# Mutational analysis of a minibinder designed against an NADPH-dependent FMN reductase

The target was an NADPH-dependent FMN reductase from Actinomycetes.

Target sequence: MSKLLIVHHTVSPATSEILDAAKSAFDLEELSDVEVIARPALVASAIDTLEADGVVLLTPVNIGYLSGAMKHYFDQIYYPCLDATKKLPFAAVLHSNLDASGALRALDAITTGMEWTQVAEPLLVTGAIDAGVREQITELAGTVGAYAAGLID

Starting binder sequence: SNKYGFDDEAEKKMFKKLFKEDPEKFFKLYDQMEQLAEENPGLSPGELLSLFIDTYPEYAEYL

Co-folded model of the target and the binder:
């Protein structure tokens, strides 16, 4: 059974909606055999990552930078995962009221260095999560899930 | 001001180079840059990077 890891920093109603939308992607029958493992960024481990067939990152942006919890996740997992997670499919949803370009540059530097494969464009979300944004989050998570399940390549 | 005239690509290149060469130092740099941004709100990326290099000149080698 394929495993889809969701690493999330959920601190607000908006980030809770983002997490819920990402999880709902796996209500689809095509993805019903994917095991979804949702972990807060401060708890997500190298073992969780080594066992994952795909990763969805859900994070607020702090003053244009990755949240402290998301930074902590990568700091904890990069060394044990560096050689073992090459080509790991991933995508990210960033929630920001401000410019998120610094967070994107940091995420790009880290995931490029780890040789993870970005399988969907980062989704930049501001403000409240409306139905259109929810659909985009669900589609992004479902895409990573499909890669994790070997349904696409 | 943007003392050294950095564009948006300068930070990106520095981040990629530093993470590839020394990930532990990358995370330290990132914490230091985040703190500097908090202390100096409203700076553009180039202005922040210029201030950062003046504050921590040891990172200039990654530009």
């Amino acid at each position: 059974m394929s495993k889809l890891l969701i690493v999330h920093h959920t601190v607000s109603p908006a980030t809770s909606e983002i997490l819920d939308a990402a999880k709902s992607a796996f209500d689809l029958e095509e993805l019903s055999d994917v095991e979804v493992i949702a972990r807060p960024a401060l708890v997500a481990s190298a073992i969780d990552t080594l066992e994952a067939d795909g990763v969805v990152l859900l994070t607020p942006v702090n003053i244009g930078y990755l949240s402290g919890a998301m930074k902590h996740y990568f700091d904890q997992i990069y060394y044990p995962c560096l050689d073992a997670t090459k080509k790991l499919p991933f995508a990210a949803v960033l929630h920001s009221n401000l410019d998120a370009s610094g967070a994107l540059r940091a995420l790009d530097a880290i995931t490029t260095g780890m040789e993870w494969t970005q399988v969907a464009e980062p989704l930049l979300v501001t403000g409240a999560i409306d139905a259109g944004v929810r659909e985009q989050i669900t589609e992004l998570a479902g895409t990573v899930g499909a890669y994790a399940a070997g349904l696409i390549d | 001001s943007n003392k050294y005239g950095f564009d948006d690509e300068a930070e990106k290149k520095m981040f990629k180079k530093l993470f590839k060469e020394d990930p532990e130092k990358f995370f330290k740099l990132y914490d230091q840059m985040e703190q500097l941004a908090e202390e100096n709100p409203g700076l553009s990326p180039g202005e922040l990077l210029s201030l950062f290099i003046d504050t921590y000149p040891e990172y200039a080698e990654y530009l």

All structures and outcomes below were predicted by computation, and none was measured.

## 1. Phe15Leu/Phe26Tyr/Ala37Val

Phe15Leu/Phe26Tyr/Ala37Val was expected to weaken the complex greatly, so the starting design remained the incumbent. In that design, binder Phe15 lay against target Arg105 and Ala106, Phe26 against target Ala106 and Ile110, and Ala37 against target Tyr65. The variant could not be placed reliably on the target, and no single mutation could be blamed.

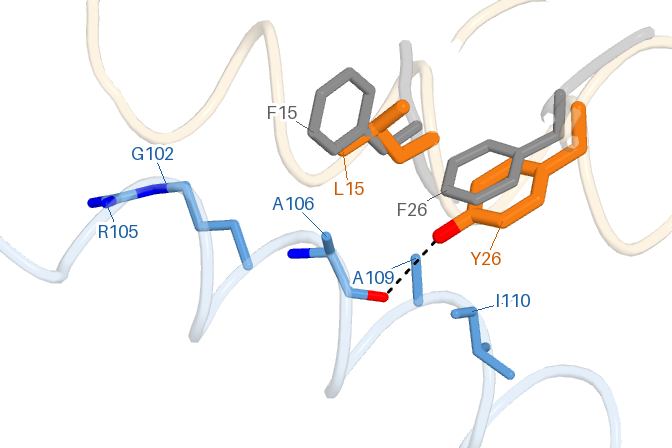
Phe26Tyr and Phe15Leu, with old side chains in gray, new ones in orange, and target residues including Arg105, Ala106 and Ile110 in blue. These views use one predicted model apiece and draw its polar contacts as dashes; some don't hold up in repeat predictions, and the text doesn't count them.

## 2. Glu24Tyr

The Glu24Tyr variant was predicted to bind far less tightly than the incumbent. Glu24, early in binder helix 2, only grazed target Tyr78, whereas the tyrosine packed against that residue and formed a backbone hydrogen bond with it. These added contacts did not explain the loss.

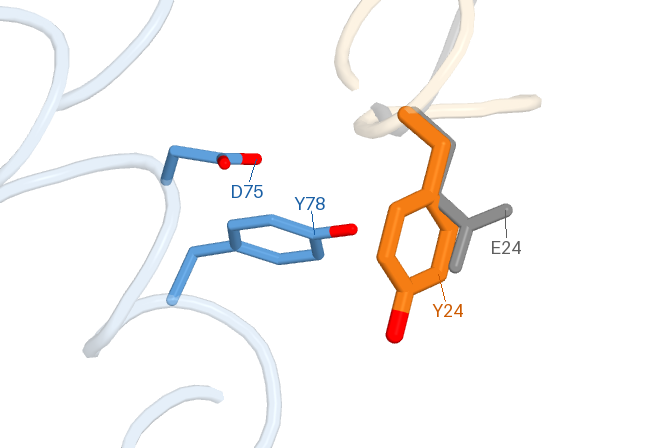
Glu24Tyr beside target Asp75 and Tyr78.

## 3. Tyr30Asp

The binder with Tyr30Asp was a much weaker predicted hit than the incumbent. Tyr30, in helix 2, had contacted target Tyr65, Leu66, Lys71 and Ala106 and hydrogen-bonded to the Leu66 backbone. Aspartate offered only a salt bridge to Lys71, while binder Glu34 lost its links to target Asn62 and Lys71. A short, charged side chain apparently could not replace a ring that spanned both loop and helical parts of the site.

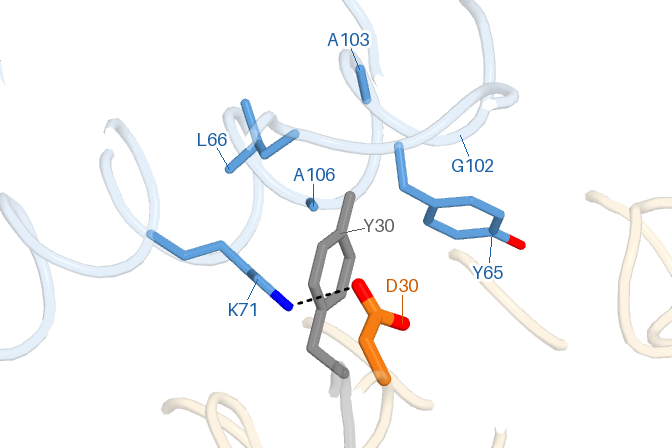
Tyr30Asp among target Tyr65, Leu66, Lys71 and Ala106.

## 4. Phe27Trp

Against the incumbent, Phe27Trp was computed to be far worse. Phe27, in helix 2, sat against target Phe74, Asp75, Tyr78 and Ile110. Tryptophan exchanged Tyr78 for target Lys71, and binder Phe19 lost touch with target Met114. The larger indole may have fitted poorly enough to disturb the neighbouring packing.

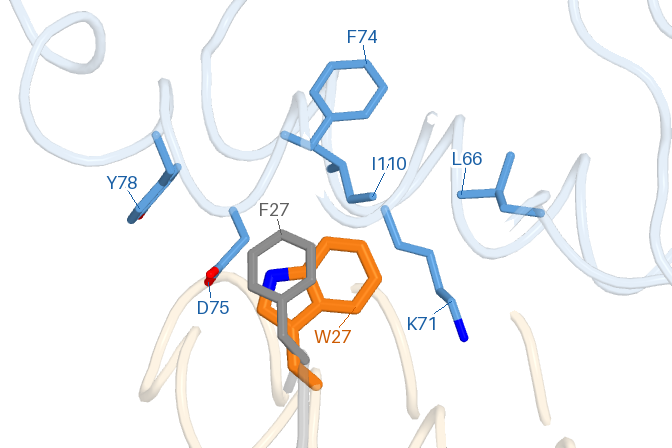
Phe27Trp with target Lys71, Phe74, Asp75, Tyr78 and Ile110.

## 5. Lys12Tyr

For Lys12Tyr, predicted affinity rose, and the variant became the incumbent. Lys12, in helix 1, had rested against target Arg105, another positively charged residue. Tyrosine kept that contact, extended across target Asp108 and Ala109, and hydrogen-bonded to Asp108. Binder Asp8 gained a salt bridge to Arg105, although binder Lys16 lost its own to Asp108. A neutral ring with a polar tip plausibly suited this target helix, where opposite charges lie close together.

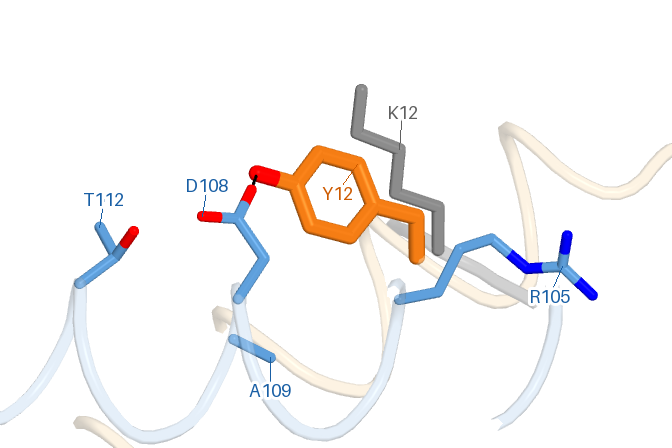
Lys12Tyr alongside target Arg105, Asp108 and Ala109.

## 6. Glu24Pro

Glu24Pro was expected to strengthen the complex and was carried forward with Tyr12. Proline settled against target Tyr78, which glutamate had scarcely reached. Because tyrosine at this position had also contacted Tyr78 yet fared badly, contact alone was an unlikely explanation. The compact proline ring may have supplied packing while also stiffening the start of helix 2.

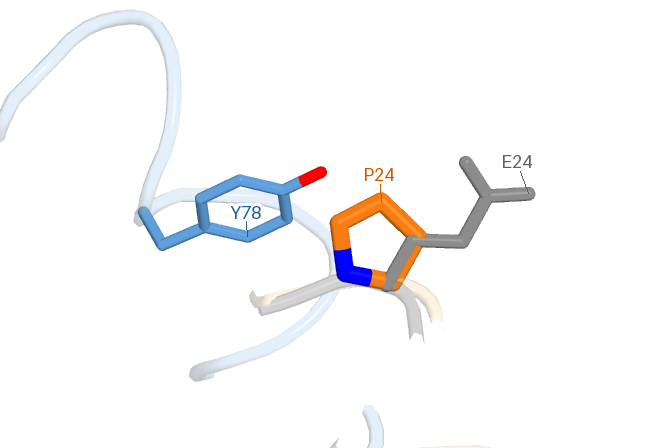
Glu24Pro next to target Tyr78.

## 7. Pro23Leu

The Pro23Leu variant was modelled as binding much less tightly than the incumbent. Binder Pro23 had also leaned on target Tyr78, and with leucine no dependable binding arrangement emerged. Since leucine is nonpolar too, the shape or backbone restraint of proline probably mattered more than hydrophobicity alone.

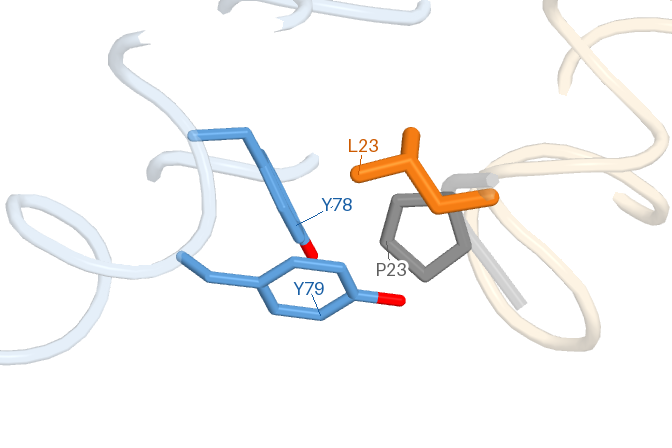
Pro23Leu with target Tyr78 and Tyr79.

## 8. Tyr12Glu

The binder carrying Tyr12Glu was a weaker predicted hit than the incumbent. Glutamate still touched target Arg105 but gave up the packing on target Asp108 and Ala109 and the hydrogen bond, and it brought a negative charge close to Asp108. Binder Lys16 regained its salt bridge to Asp108, while binder Asp8 lost its bridge to Arg105. Reduced coverage and charge repulsion were both plausible costs.

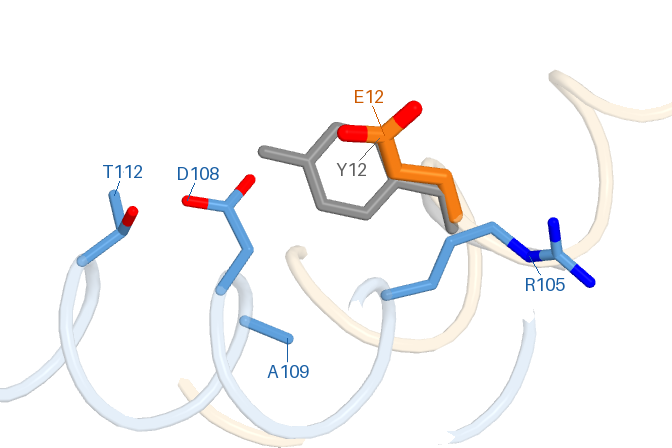
Tyr12Glu near target Arg105, Asp108 and Ala109.

## 9. Pro23Arg/Pro24Asp/Leu29Gly

Relative to the incumbent, Pro23Arg/Pro24Asp/Leu29Gly was predicted to be far worse. Both prolines had contacted target Tyr78, whereas binder Leu29 had no consistent target partner. The variant yielded no trustworthy complex. Removing the prolines and placing a flexible glycine within helix 2 could each have contributed, but their effects were not separable.

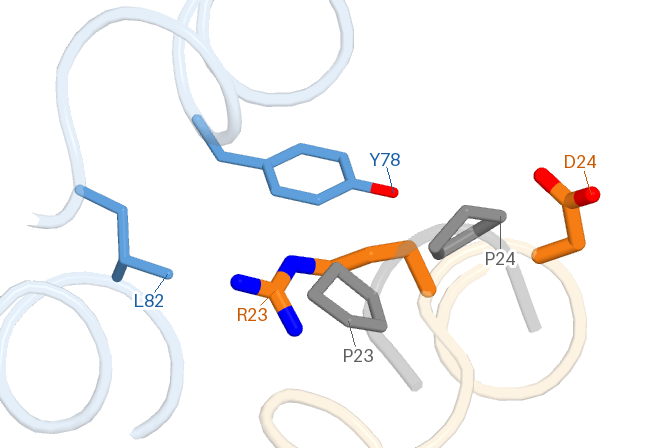
Pro23Arg and Pro24Asp with target Tyr78 and Leu82.

## 10. Asp31Pro

With Asp31Pro, computed affinity fell sharply below that of the incumbent. Asp31 had formed a salt bridge with target Lys71, which proline merely touched. Helix 1 contacts also changed, with binder Asp8 releasing target Arg105. Besides removing the charge, proline probably distorted helix 2, since this far into a helix the backbone needs the amide hydrogen that proline lacks.

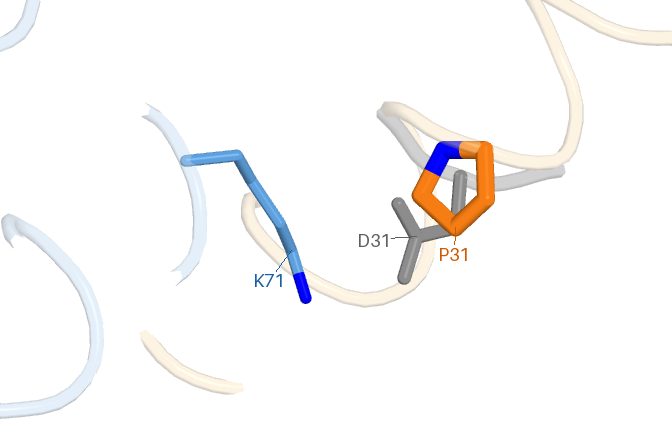
Asp31Pro beside target Lys71.

## 11. Asp8Glu/Thr55Lys/Glu58Gln

Asp8Glu/Thr55Lys/Glu58Gln was expected to strengthen the complex, and all three mutations entered the incumbent. In helix 1, Glu8 stayed against target Arg105 but lacked the salt bridge made by aspartate. Binder positions 55 and 58, in helices 3 and 4, had no persistent target contact before or after. Binder Phe19 and Phe27 lost contact with target Tyr78 and Ile110, respectively. The contacts did not account for the gain, and no individual mutation could be credited.

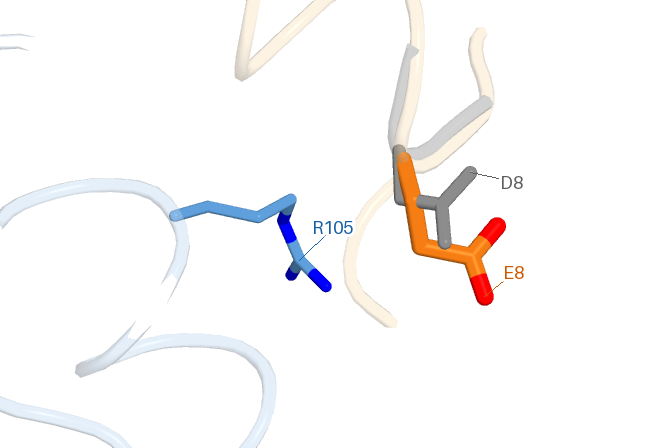
Asp8Glu beside target Arg105.

## 12. Glu8Arg/Phe19Ile/Glu34Lys

The Glu8Arg/Phe19Ile/Glu34Lys variant was predicted to bind about as tightly as the incumbent, which was retained. Arg8 added a salt bridge to target Asp99 and a hydrogen bond to target Ser101, while binder Glu11 lost its bridge to target Arg105. Ile19 kept target Ile110 but traded target Gly113 and Met114 for Tyr78. Lys34 hydrogen-bonded to the backbone of target Leu66, whereas Glu34 had bonded to target Asn62. Gains and losses may have cancelled.

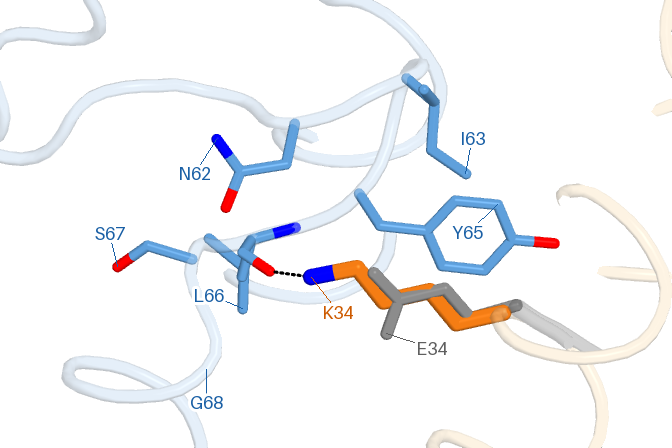
Glu34Lys with target Asn62, Tyr65 and Leu66.

## 13. Glu11Trp/Phe19Ile/Met33Leu

The binder with Glu11Trp/Phe19Ile/Met33Leu was computed to be a far weaker hit than the incumbent. Trp11, in helix 1, forfeited the salt bridge to target Arg105 and found no stable replacement. Ile19 again favored target Tyr78 over Gly113 and Met114, and Leu33 preserved the contact with target Tyr65. The preceding variant had tolerated both Ile19 and the loss of that bridge, so the damage might have reflected the tryptophan, the leucine or the absence of compensating contacts.

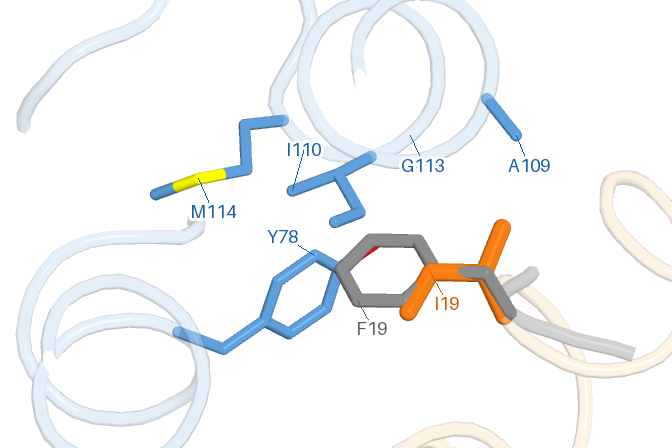
Phe19Ile among target Tyr78, Ile110, Gly113 and Met114.

## 14. Tyr12Ser/Met33Thr/Leu48Met

Compared with the incumbent, Tyr12Ser/Met33Thr/Leu48Met was modelled as worse. Ser12 reached only target Arg105, losing the contacts with target Asp108 and Ala109. Thr33 still lay against target Tyr65, and position 48, in binder helix 3, remained at the fringe of that residue. The result agreed with Tyr12Glu in suggesting that the reach of tyrosine mattered, although the serine was not tested alone.

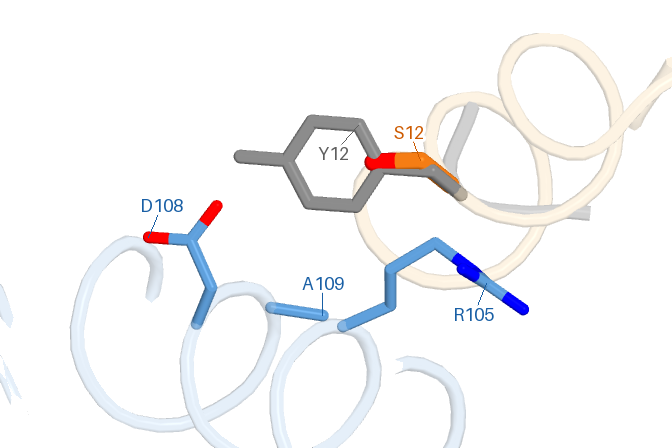
Tyr12Ser with target Arg105, Asp108 and Ala109.

## 15. Phe27Trp

For Phe27Trp, now made in the updated incumbent, predicted affinity fell. Tryptophan retained target Lys71, Phe74 and Asp75 and gained Ile110, but again lost Tyr78. Binder Pro24 also parted from Tyr78, and binder Glu34 exchanged its hydrogen bond to target Asn62 for a salt bridge to Lys71. Losses in both backgrounds suggested that phenylalanine better matched the available space.

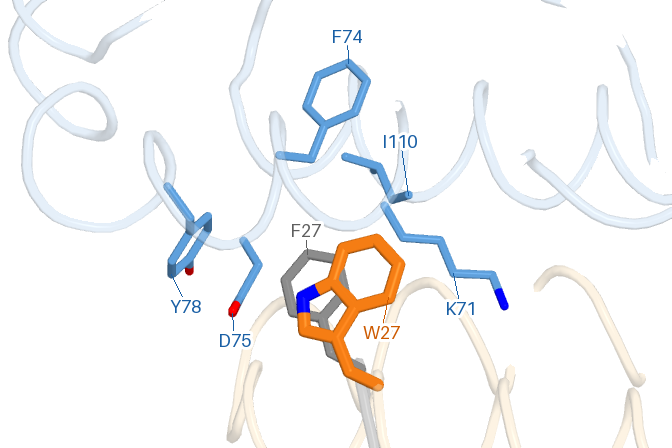
Phe27Trp amid target Lys71, Phe74, Asp75, Tyr78 and Ile110.

## 16. Pro23Arg/Tyr30Glu/Glu38Lys

Pro23Arg/Tyr30Glu/Glu38Lys was expected to leave the complex much weaker than that of the incumbent. Along helix 2, Arg23 formed a salt bridge and a backbone hydrogen bond with target Asp75, and Lys38 reached target Ile63. Glu30, however, kept only target Lys71 among the partners of tyrosine, and binder Pro24 and Phe27 both lost target Tyr78. The new polar contacts apparently did not offset the lost packing, though the cause was not isolated.

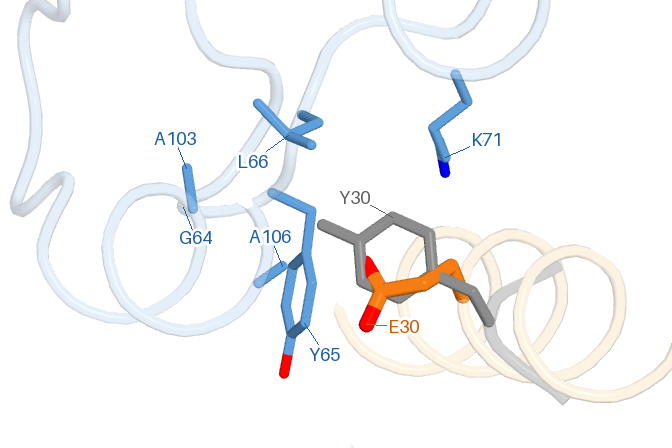
Tyr30Glu with target Tyr65, Leu66, Lys71 and Ala106.

## 17. Phe26Met/Tyr30Glu/Leu48Arg

The Phe26Met/Tyr30Glu/Leu48Arg variant was predicted to bind far less tightly than the incumbent. Here Glu30 preserved the contacts of tyrosine, including the hydrogen bond to the target Leu66 backbone, and added a salt bridge to target Lys71. Met26 touched target Ala106 as well as Ile110. Arg48 hydrogen-bonded to target Tyr65 but approached the like-charged target Arg105. That repulsion may have contributed. However, every variant with an acidic residue at position 30 fared very poorly, suggesting that a carboxylate could not substitute for the aromatic ring even with the same neighbours.

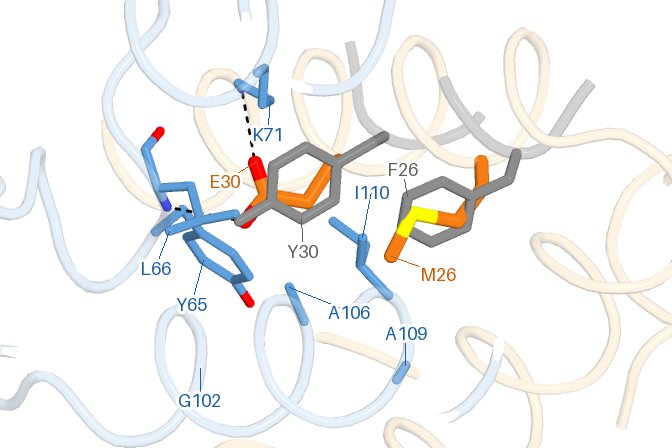
Tyr30Glu and Phe26Met with target Tyr65, Leu66, Lys71, Ala106 and Ile110.

## Final design and target preferences

The best design was variant 11, which carried Asp8Glu/Lys12Tyr/Glu24Pro/Thr55Lys/Glu58Gln relative to the start. Its predicted binding was far better than that of the starting design, and its interface was modelled with confidence.

Final binder sequence: SNKYGFDEEAEYKMFKKLFKEDPPKFFKLYDQMEQLAEENPGLSPGELLSLFIDKYPQYAEYL

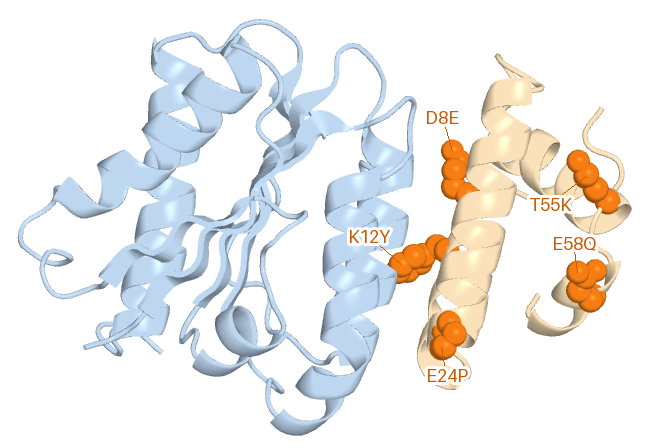
The whole final complex, with the target in pale blue, the binder in pale orange and side chains that differ from the start as orange spheres.

The predictions favored an aromatic binding face on helices 1 and 2, bordered by polar contacts. On helix 1, tyrosine was preferred over lysine or glutamate at position 12, where it covered target Arg105, Asp108 and Ala109 and hydrogen-bonded to Asp108. On helix 2, they favored prolines at 23 and 24 against target Tyr78, phenylalanine at 27 against target Phe74, tyrosine at 30 against target Tyr65 and Leu66, and aspartate at 31 paired with target Lys71. Binder Phe15, Phe19 and Phe26 covered the nonpolar target surface around Ala106, Ile110 and Met114, while binder Glu11 and Glu34 engaged target Arg105 and Asn62, although none of these binder positions was tested alone.

The predictions disfavored acidic residues at binder position 30, tryptophan at 27, leucine at 23, tyrosine at 24 and a mid-helix proline at 31. Added salt bridges and hydrogen bonds often appeared in poorer variants, so the modelled preference was for preserving well-fitted rings and helix geometry before adding polar contacts.